# Editing a nanobody against the phosphocarrier protein HPr

A lone arginine stood out on an otherwise acidic patch of helices and loops in the phosphocarrier protein HPr from a Chloroflexota bacterium. This patch was the site for a designed nanobody. All structures and binding effects described here were computed, not measured.

Target sequence: MASIDLTVRNPSGLHARPAARFVQAAGRFSSKITVENLDREGSPSIDAKSILLVMTIGVGKGDRIRITALGDDAEPALEALREAVESGLGEPVGT

Starting nanobody: QVQLQESGGGLVQAGGSLRLSCAASGNILSKRVMGWYRQAPGKEREFVAAIASNGKTGYADSVKGRFTISRDNAKNTVYLQMNSLKPEDTAVYYCASMAEDYWGQGTQVTVSS

Numbering ran sequentially along each chain, not by an antibody scheme. The arginine, target Arg28, met binder Tyr37, Met98 and Asp101. Binder Val33 lay against target Phe29, Pro76, Glu79 and Ala80, while CDR2 faced the acidic stretch from Asp72 to Glu79. Every edit was to the binder, and each mutant was built from the best design so far.

## p.Ser53Ala

For the p.Ser53Ala mutant, predicted affinity fell relative to the starting design. Ser53 in CDR2 had hydrogen-bonded to target Glu79 through both backbone and side chain. Without the hydroxyl, no reliable pose emerged, suggesting that this design needed a donor beside that carboxylate.

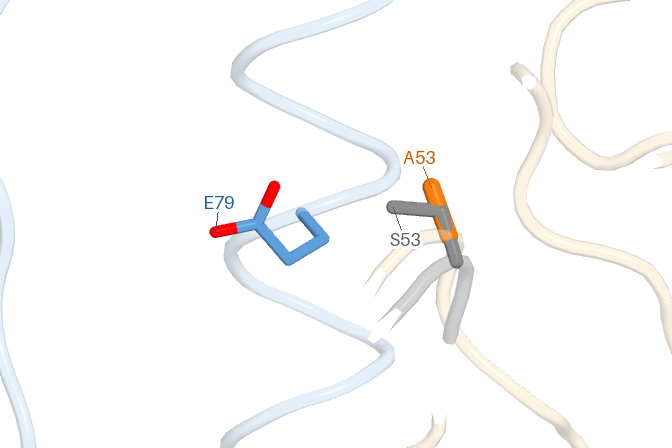
The p.Ser53Ala edit beside target Glu79, with the old side chain gray, the new one orange and target residues blue. Only one of the repeated predictions is pictured each time, with dashes for its possible hydrogen bonds; the discussion ignores those that don't recur across predictions.

## p.Ala99Ser

After p.Ala99Ser, the modelled interaction was essentially undisturbed. Ala99 in CDR3 had rested against target Glu83. Serine kept that contact, added a hydrogen bond to it and reached target Ala80. The bond may only have repaid the cost of taking a hydroxyl out of water, and alanine stayed.

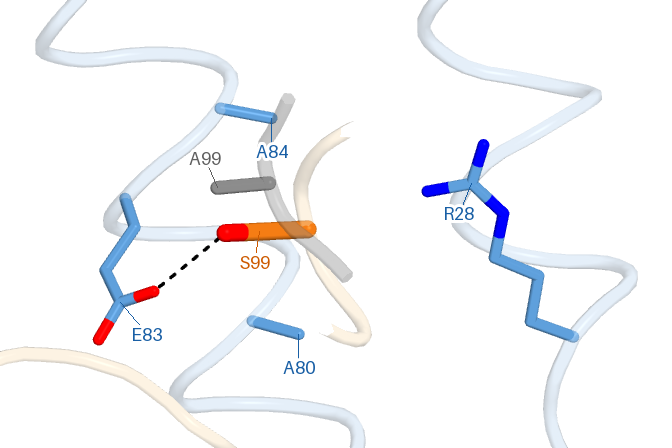
The p.Ala99Ser edit with target Arg28, Ala80, Glu83 and Ala84.

## p.Ser97Thr

The p.Ser97Thr complex was predicted to hold together far more tightly, and the edit was carried forward. Ser97 in CDR3 had made no lasting target contact. Thr97 formed a backbone hydrogen bond to target Arg28, while binder Met98 lost its own. That exchange hardly explained so large a gain; the branched side chain may have steadied the loop's base.

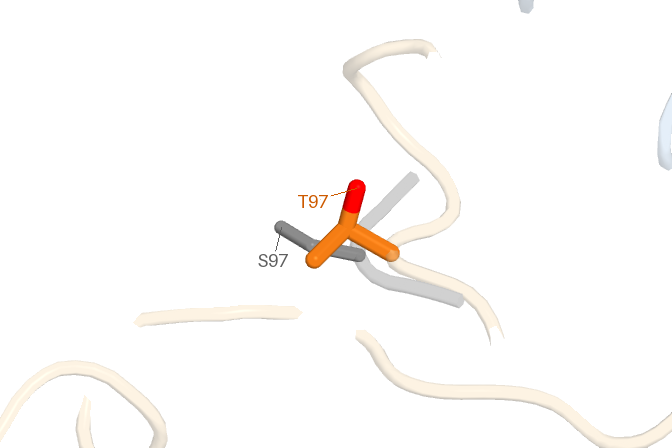
The p.Ser97Thr edit, with no target residue near enough to draw.

## p.Met98Glu

With p.Met98Glu in place, the modelled binder fell far short of the best design so far. Met98 in CDR3 had lain against target Arg28 and Phe29, whereas the mutant could not be placed with confidence. Glutamate might pair with an arginine, but it probably made a poor neighbor for the aromatic ring.

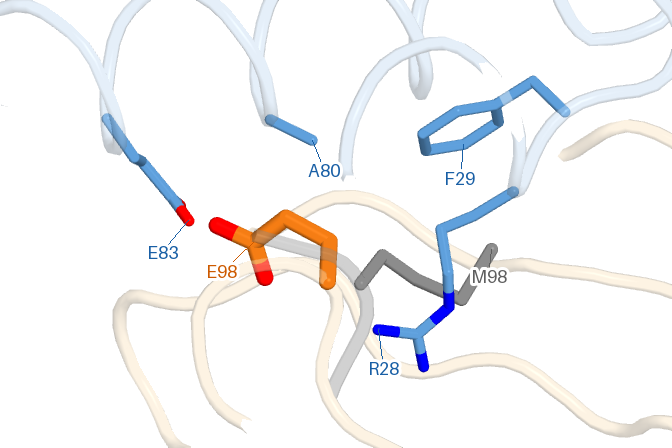
The p.Met98Glu edit laid onto the earlier design's pose, with target Arg28, Phe29, Ala80 and Glu83.

## p.Val33Ile/p.Asp101Thr

Following p.Val33Ile/p.Asp101Thr, the target was predicted to be bound far worse, with no dependable pose. Val33 in CDR1 had fitted among target Phe29, Pro76, Glu79 and Ala80. Asp101 in CDR3 had contacted target Gln24 and formed a salt bridge with Arg28. Crowding by isoleucine or loss of the charge could each have been responsible.

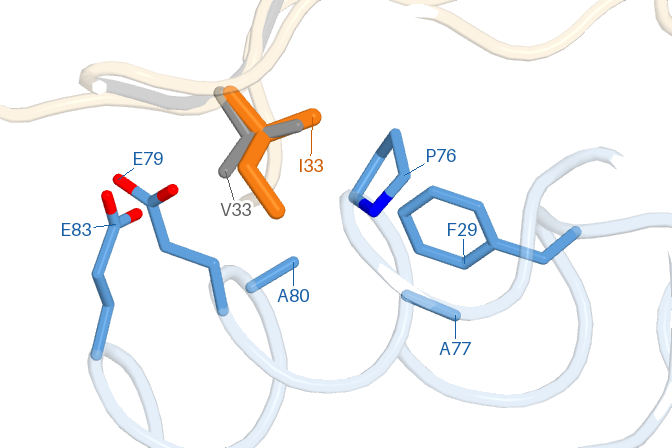
The p.Val33Ile edit laid onto the earlier design's pose, with target Phe29, Pro76, Glu79, Ala80 and Glu83.

## p.Ser53Arg/p.Lys56Ser

For p.Ser53Arg/p.Lys56Ser, computed affinity dropped steeply. In CDR2, Ser53 had hydrogen-bonded to target Glu79 and Lys56 had leaned on target Glu75; the mutant's placement was uncertain. Arginine suited the acidic surface in charge but may have been too bulky, and the other edit removed a positive charge. Their effects could not be separated.

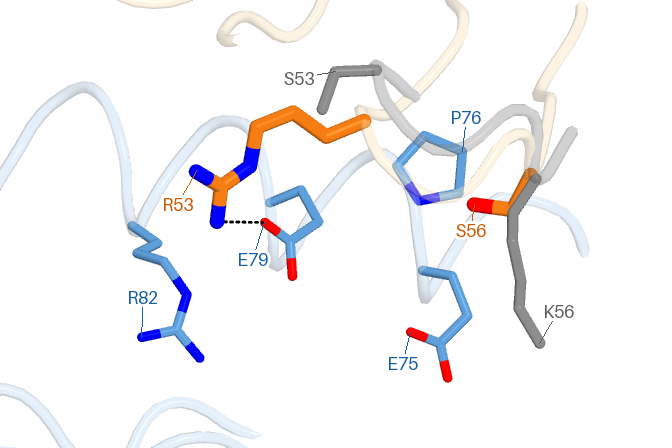
The p.Ser53Arg/p.Lys56Ser edits with target Glu75, Pro76, Glu79 and Arg82.

## p.Asn54Ser/p.Glu100Ser

Due to p.Asn54Ser/p.Glu100Ser, the predicted interaction was reinforced, and both edits were kept. Asn54 in CDR2 had only grazed target Glu79; Ser54 hydrogen-bonded to it, as binder Ser53 lost its backbone bond there. Ser100 in CDR3 preserved the backbone bond to target Arg28 while shedding a negative charge, plausibly helpful on an acidic target. Binder Arg32 gained a salt bridge with target Glu83, and Met98 regained its bond to Arg28. Neither edit could be credited alone.

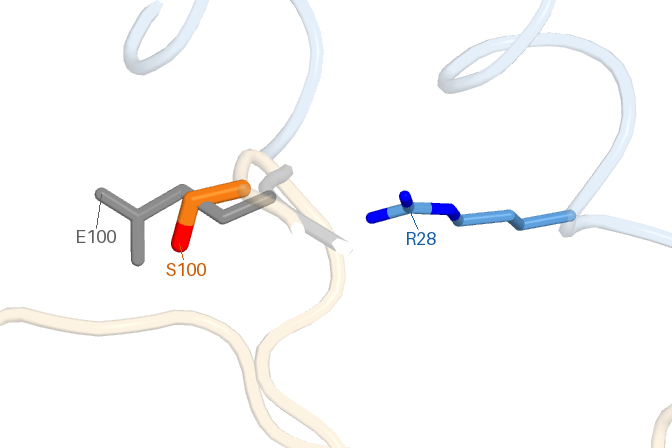
The p.Glu100Ser edit beside target Arg28.

## p.Ala52Leu/p.Asp101Gln

The p.Ala52Leu/p.Asp101Gln complex was modelled as far less tight than that of the best design so far, and no convincing pose was found. Ala52 in CDR2 had sat against target Pro76 and Glu79, where leucine may not have fitted. Glutamine also could not reproduce the salt bridge from binder Asp101 to target Arg28.

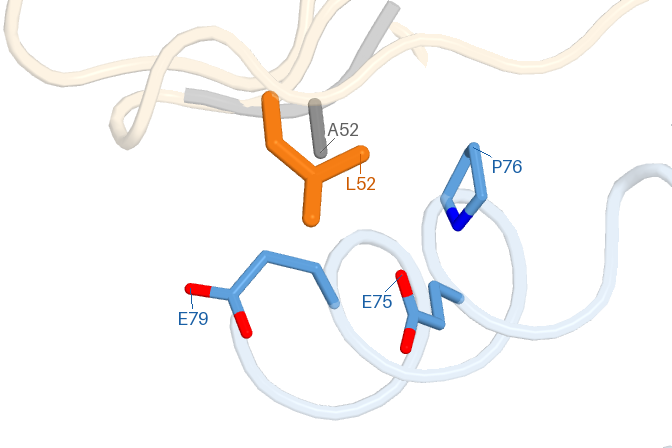
The p.Ala52Leu edit with target Glu75, Pro76 and Glu79.

## p.Ala52Leu/p.Tyr59Asn

Carrying p.Ala52Leu/p.Tyr59Asn, the binder appeared to underperform badly in the prediction, again without a trustworthy pose. Tyr59 in CDR2 had bonded to target Asp72 through its backbone, which asparagine could in principle also do. Suspicion therefore fell on leucine crowding target Pro76, although that edit was never tested alone.

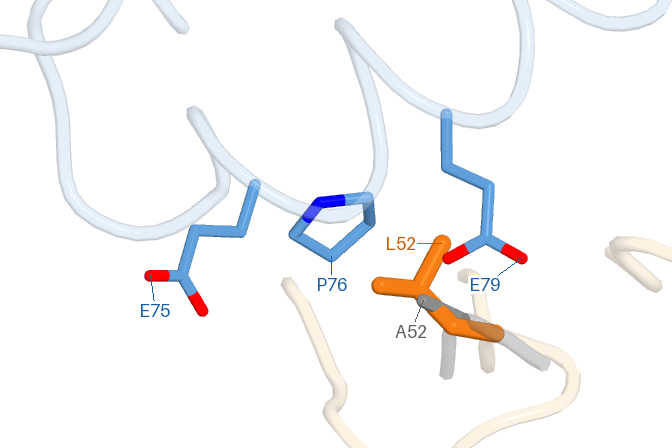
The p.Ala52Leu edit among target Glu75, Pro76 and Glu79.

## p.Gly58Tyr/p.Thr97Glu

Following p.Gly58Tyr/p.Thr97Glu, much poorer binding was expected, and the pose was unresolved. Gly58 in CDR2 had skimmed target Asp72, Asp73 and Pro76, perhaps leaving no room for a ring. Glutamate replaced Thr97, whose backbone had bonded to target Arg28, with a charge that might have unsettled CDR3. Either edit could have sufficed.

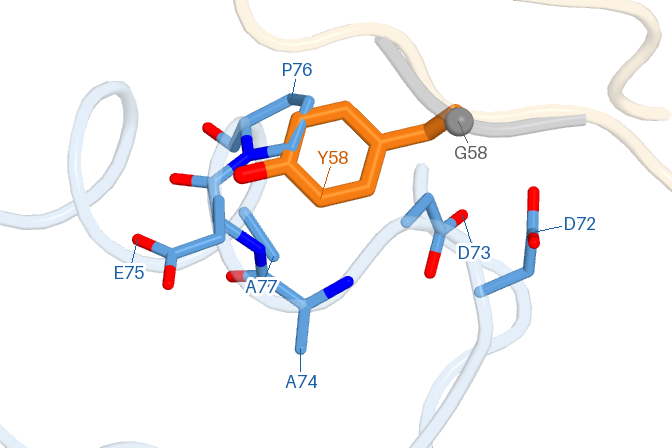
The p.Gly58Tyr edit laid onto the earlier design's pose, with target Asp72 through Ala77.

## p.Val33Thr

For the p.Val33Thr mutant, predicted affinity rose, and it became the best design so far. Threonine retained valine's contacts with target Pro76 and Ala80 and its backbone bond to Glu83, while adding a side-chain hydrogen bond to Glu83. Contacts with target Phe29 and Glu79 lapsed, as did binder Arg32's salt bridge and binder Ala50's contact with Pro76. A hydroxyl on a valine-sized side chain apparently outweighed these losses.

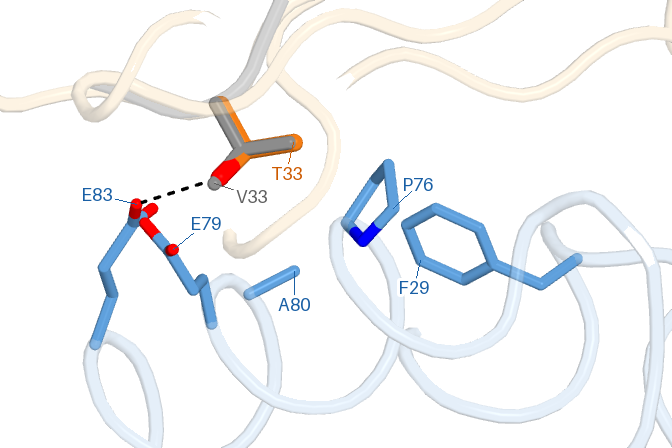
The p.Val33Thr edit with target Phe29, Pro76, Glu79, Ala80 and Glu83.

## p.Arg32Trp/p.Ser53Ala

Due to p.Arg32Trp/p.Ser53Ala, the computed interaction was undermined. Position 32 in CDR1 only brushed target Glu83 before and after, and position 53 likewise brushed Glu79 and Glu83. Binder Ala50 even regained target Pro76, so the contacts did not explain the decline.

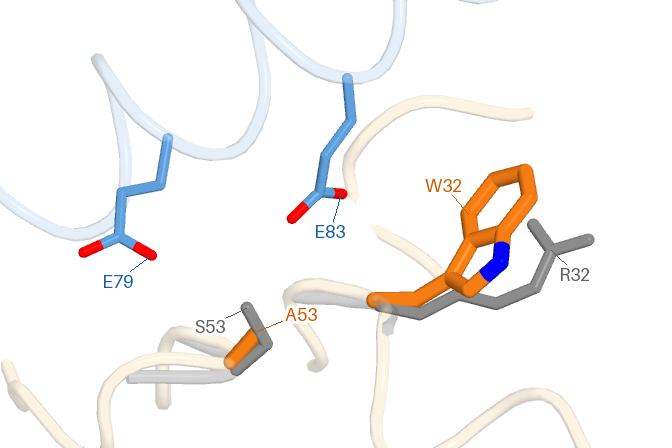
The p.Arg32Trp/p.Ser53Ala edits with target Glu79 and Glu83.

## p.Lys31Arg/p.Ser100Tyr

The p.Lys31Arg/p.Ser100Tyr complex was predicted to be much less tightly bound. Position 31 in CDR1 stayed marginal to target Glu83, while Tyr100 kept serine's backbone bond to target Arg28 and added a hydrogen bond to target Ser87. The extra bond was no guarantee of improvement, and the contacts left the loss unexplained.

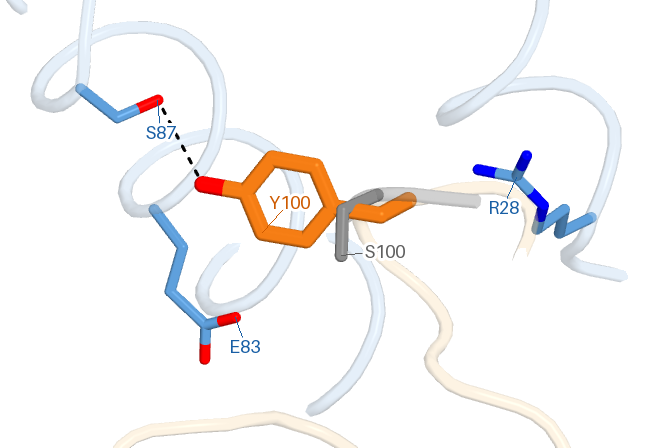
The p.Ser100Tyr edit with target Arg28, Glu83 and Ser87.

## p.Ser53Ala

With p.Ser53Ala alone, the modelled binder appeared to match the best design so far, and serine stayed. Both residues merely grazed target Glu79 and Glu83. The same edit had been predicted to weaken the starting design, but binder Ser54 now bonded to Glu79, probably making this hydroxyl dispensable.

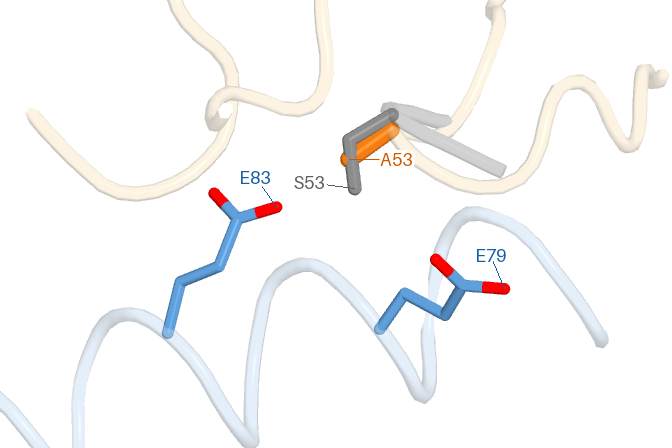
The p.Ser53Ala edit with target Glu79 and Glu83.

## p.Arg32Trp

Following p.Arg32Trp alone, the target was expected to be bound far worse. Tryptophan made only glancing contact with target Glu83 and Ser87, but the interface shifted. Binder Phe47 gained target Arg28 and Phe29, while binder Thr33 lost Pro76, Tyr37 its hydrogen bond to Arg28, and Ser54 its bond to Glu79. Both Trp32 mutants had fared worse, suggesting that arginine's charge or flexibility mattered near these acids.

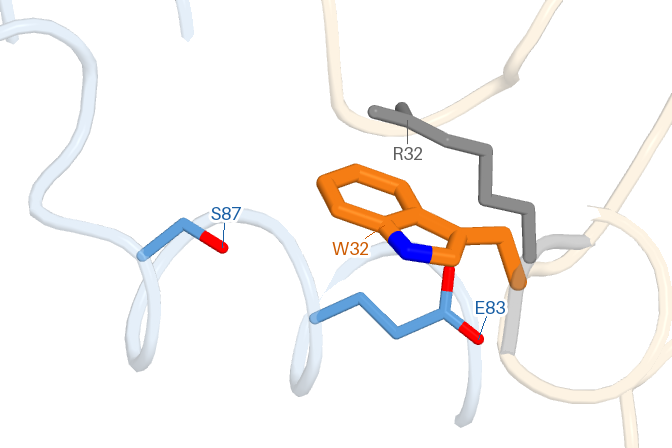
The p.Arg32Trp edit with target Glu83 and Ser87.

## p.Ile28Thr/p.Leu29Ile

For p.Ile28Thr/p.Leu29Ile, computed affinity rose, and both edits were carried forward. Neither CDR1 position touched the target consistently, before or after, and binder Thr97 lost its backbone bond to target Arg28. The contacts offered no explanation, though an indirect effect on loop shape was possible.

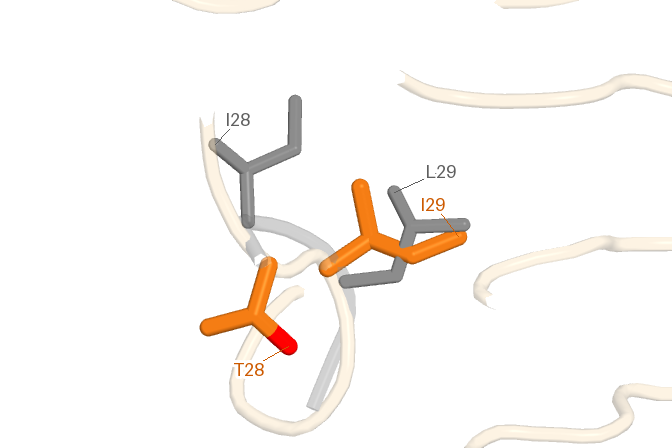
The p.Ile28Thr/p.Leu29Ile edits, with no target residue near enough to draw.

## p.Ser54Lys/p.Lys56Arg

Due to p.Ser54Lys/p.Lys56Arg, the predicted interaction was weakened. Lys54 lost serine's hydrogen bond to target Glu79 and found no stable partner. Arg56 still lay against target Glu75 but lacked lysine's salt bridge. Binder Thr97 recovered its bond to target Arg28, yet added positive charge apparently could not replace well-placed CDR2 contacts.

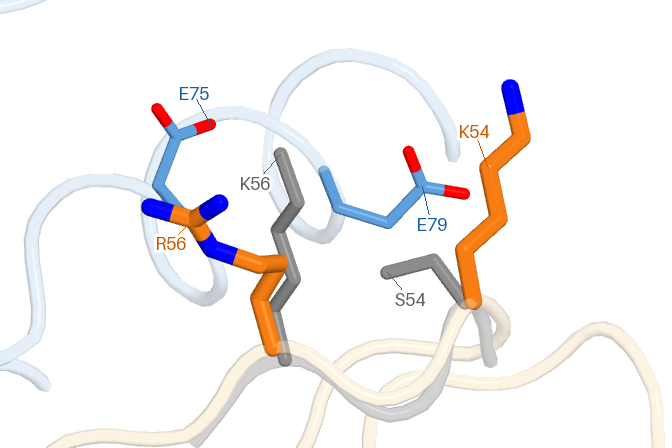
The p.Ser54Lys/p.Lys56Arg edits with target Glu75 and Glu79.

## The best design and what the target favors

The best design overall carried p.Ile28Thr/p.Leu29Ile/p.Val33Thr/p.Asn54Ser/p.Ser97Thr/p.Glu100Ser. It was predicted to bind far better than the starting design, with a confidently modelled interface.

Final nanobody: QVQLQESGGGLVQAGGSLRLSCAASGNTISKRTMGWYRQAPGKEREFVAAIASSGKTGYADSVKGRFTISRDNAKNTVYLQMNSLKPEDTAVYYCATMASDYWGQGTQVTVSS

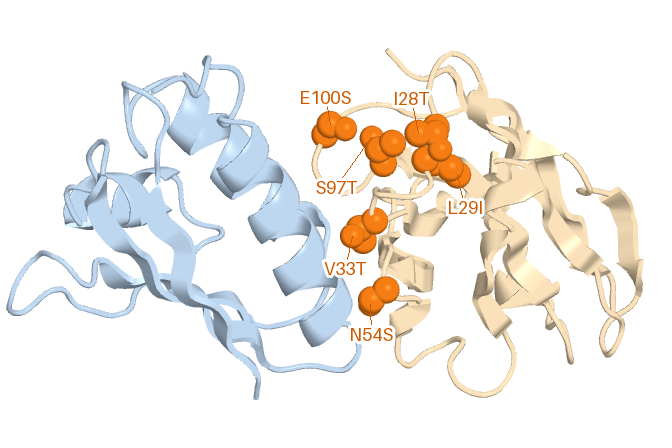
The whole final complex, with the target pale blue, the binder pale orange and side chains differing from the start as orange spheres.

Around target Arg28, the predictions favor binder Asp101 for a salt bridge, Tyr37 for packing and hydrogen bonding, and backbone bonds from Met98 and Ser100. Nonpolar Met98 also covers target Phe29, and threonine is preferred beside it at binder position 97.

Along the target's acidic helix, they favor small, well-placed side chains: binder Thr33 donating to Glu83, Ser54 donating to Glu79, Ala50 and Ala52 against Pro76, and Ala99 against Ala80, Glu83 and Ala84. Binder Lys56 and Lys64 pair with target Glu75 and Asp72, supported by Tyr59 at Asp72 and Phe47 at Asp73.

The predictions argue most directly against glutamate at binder position 98 and tryptophan at 32. Less certainly, because the edits came in pairs, they discourage added bulk at 33, 52, 53, 54, 58 and 100, glutamate at 97, and replacing Lys56 or Asp101.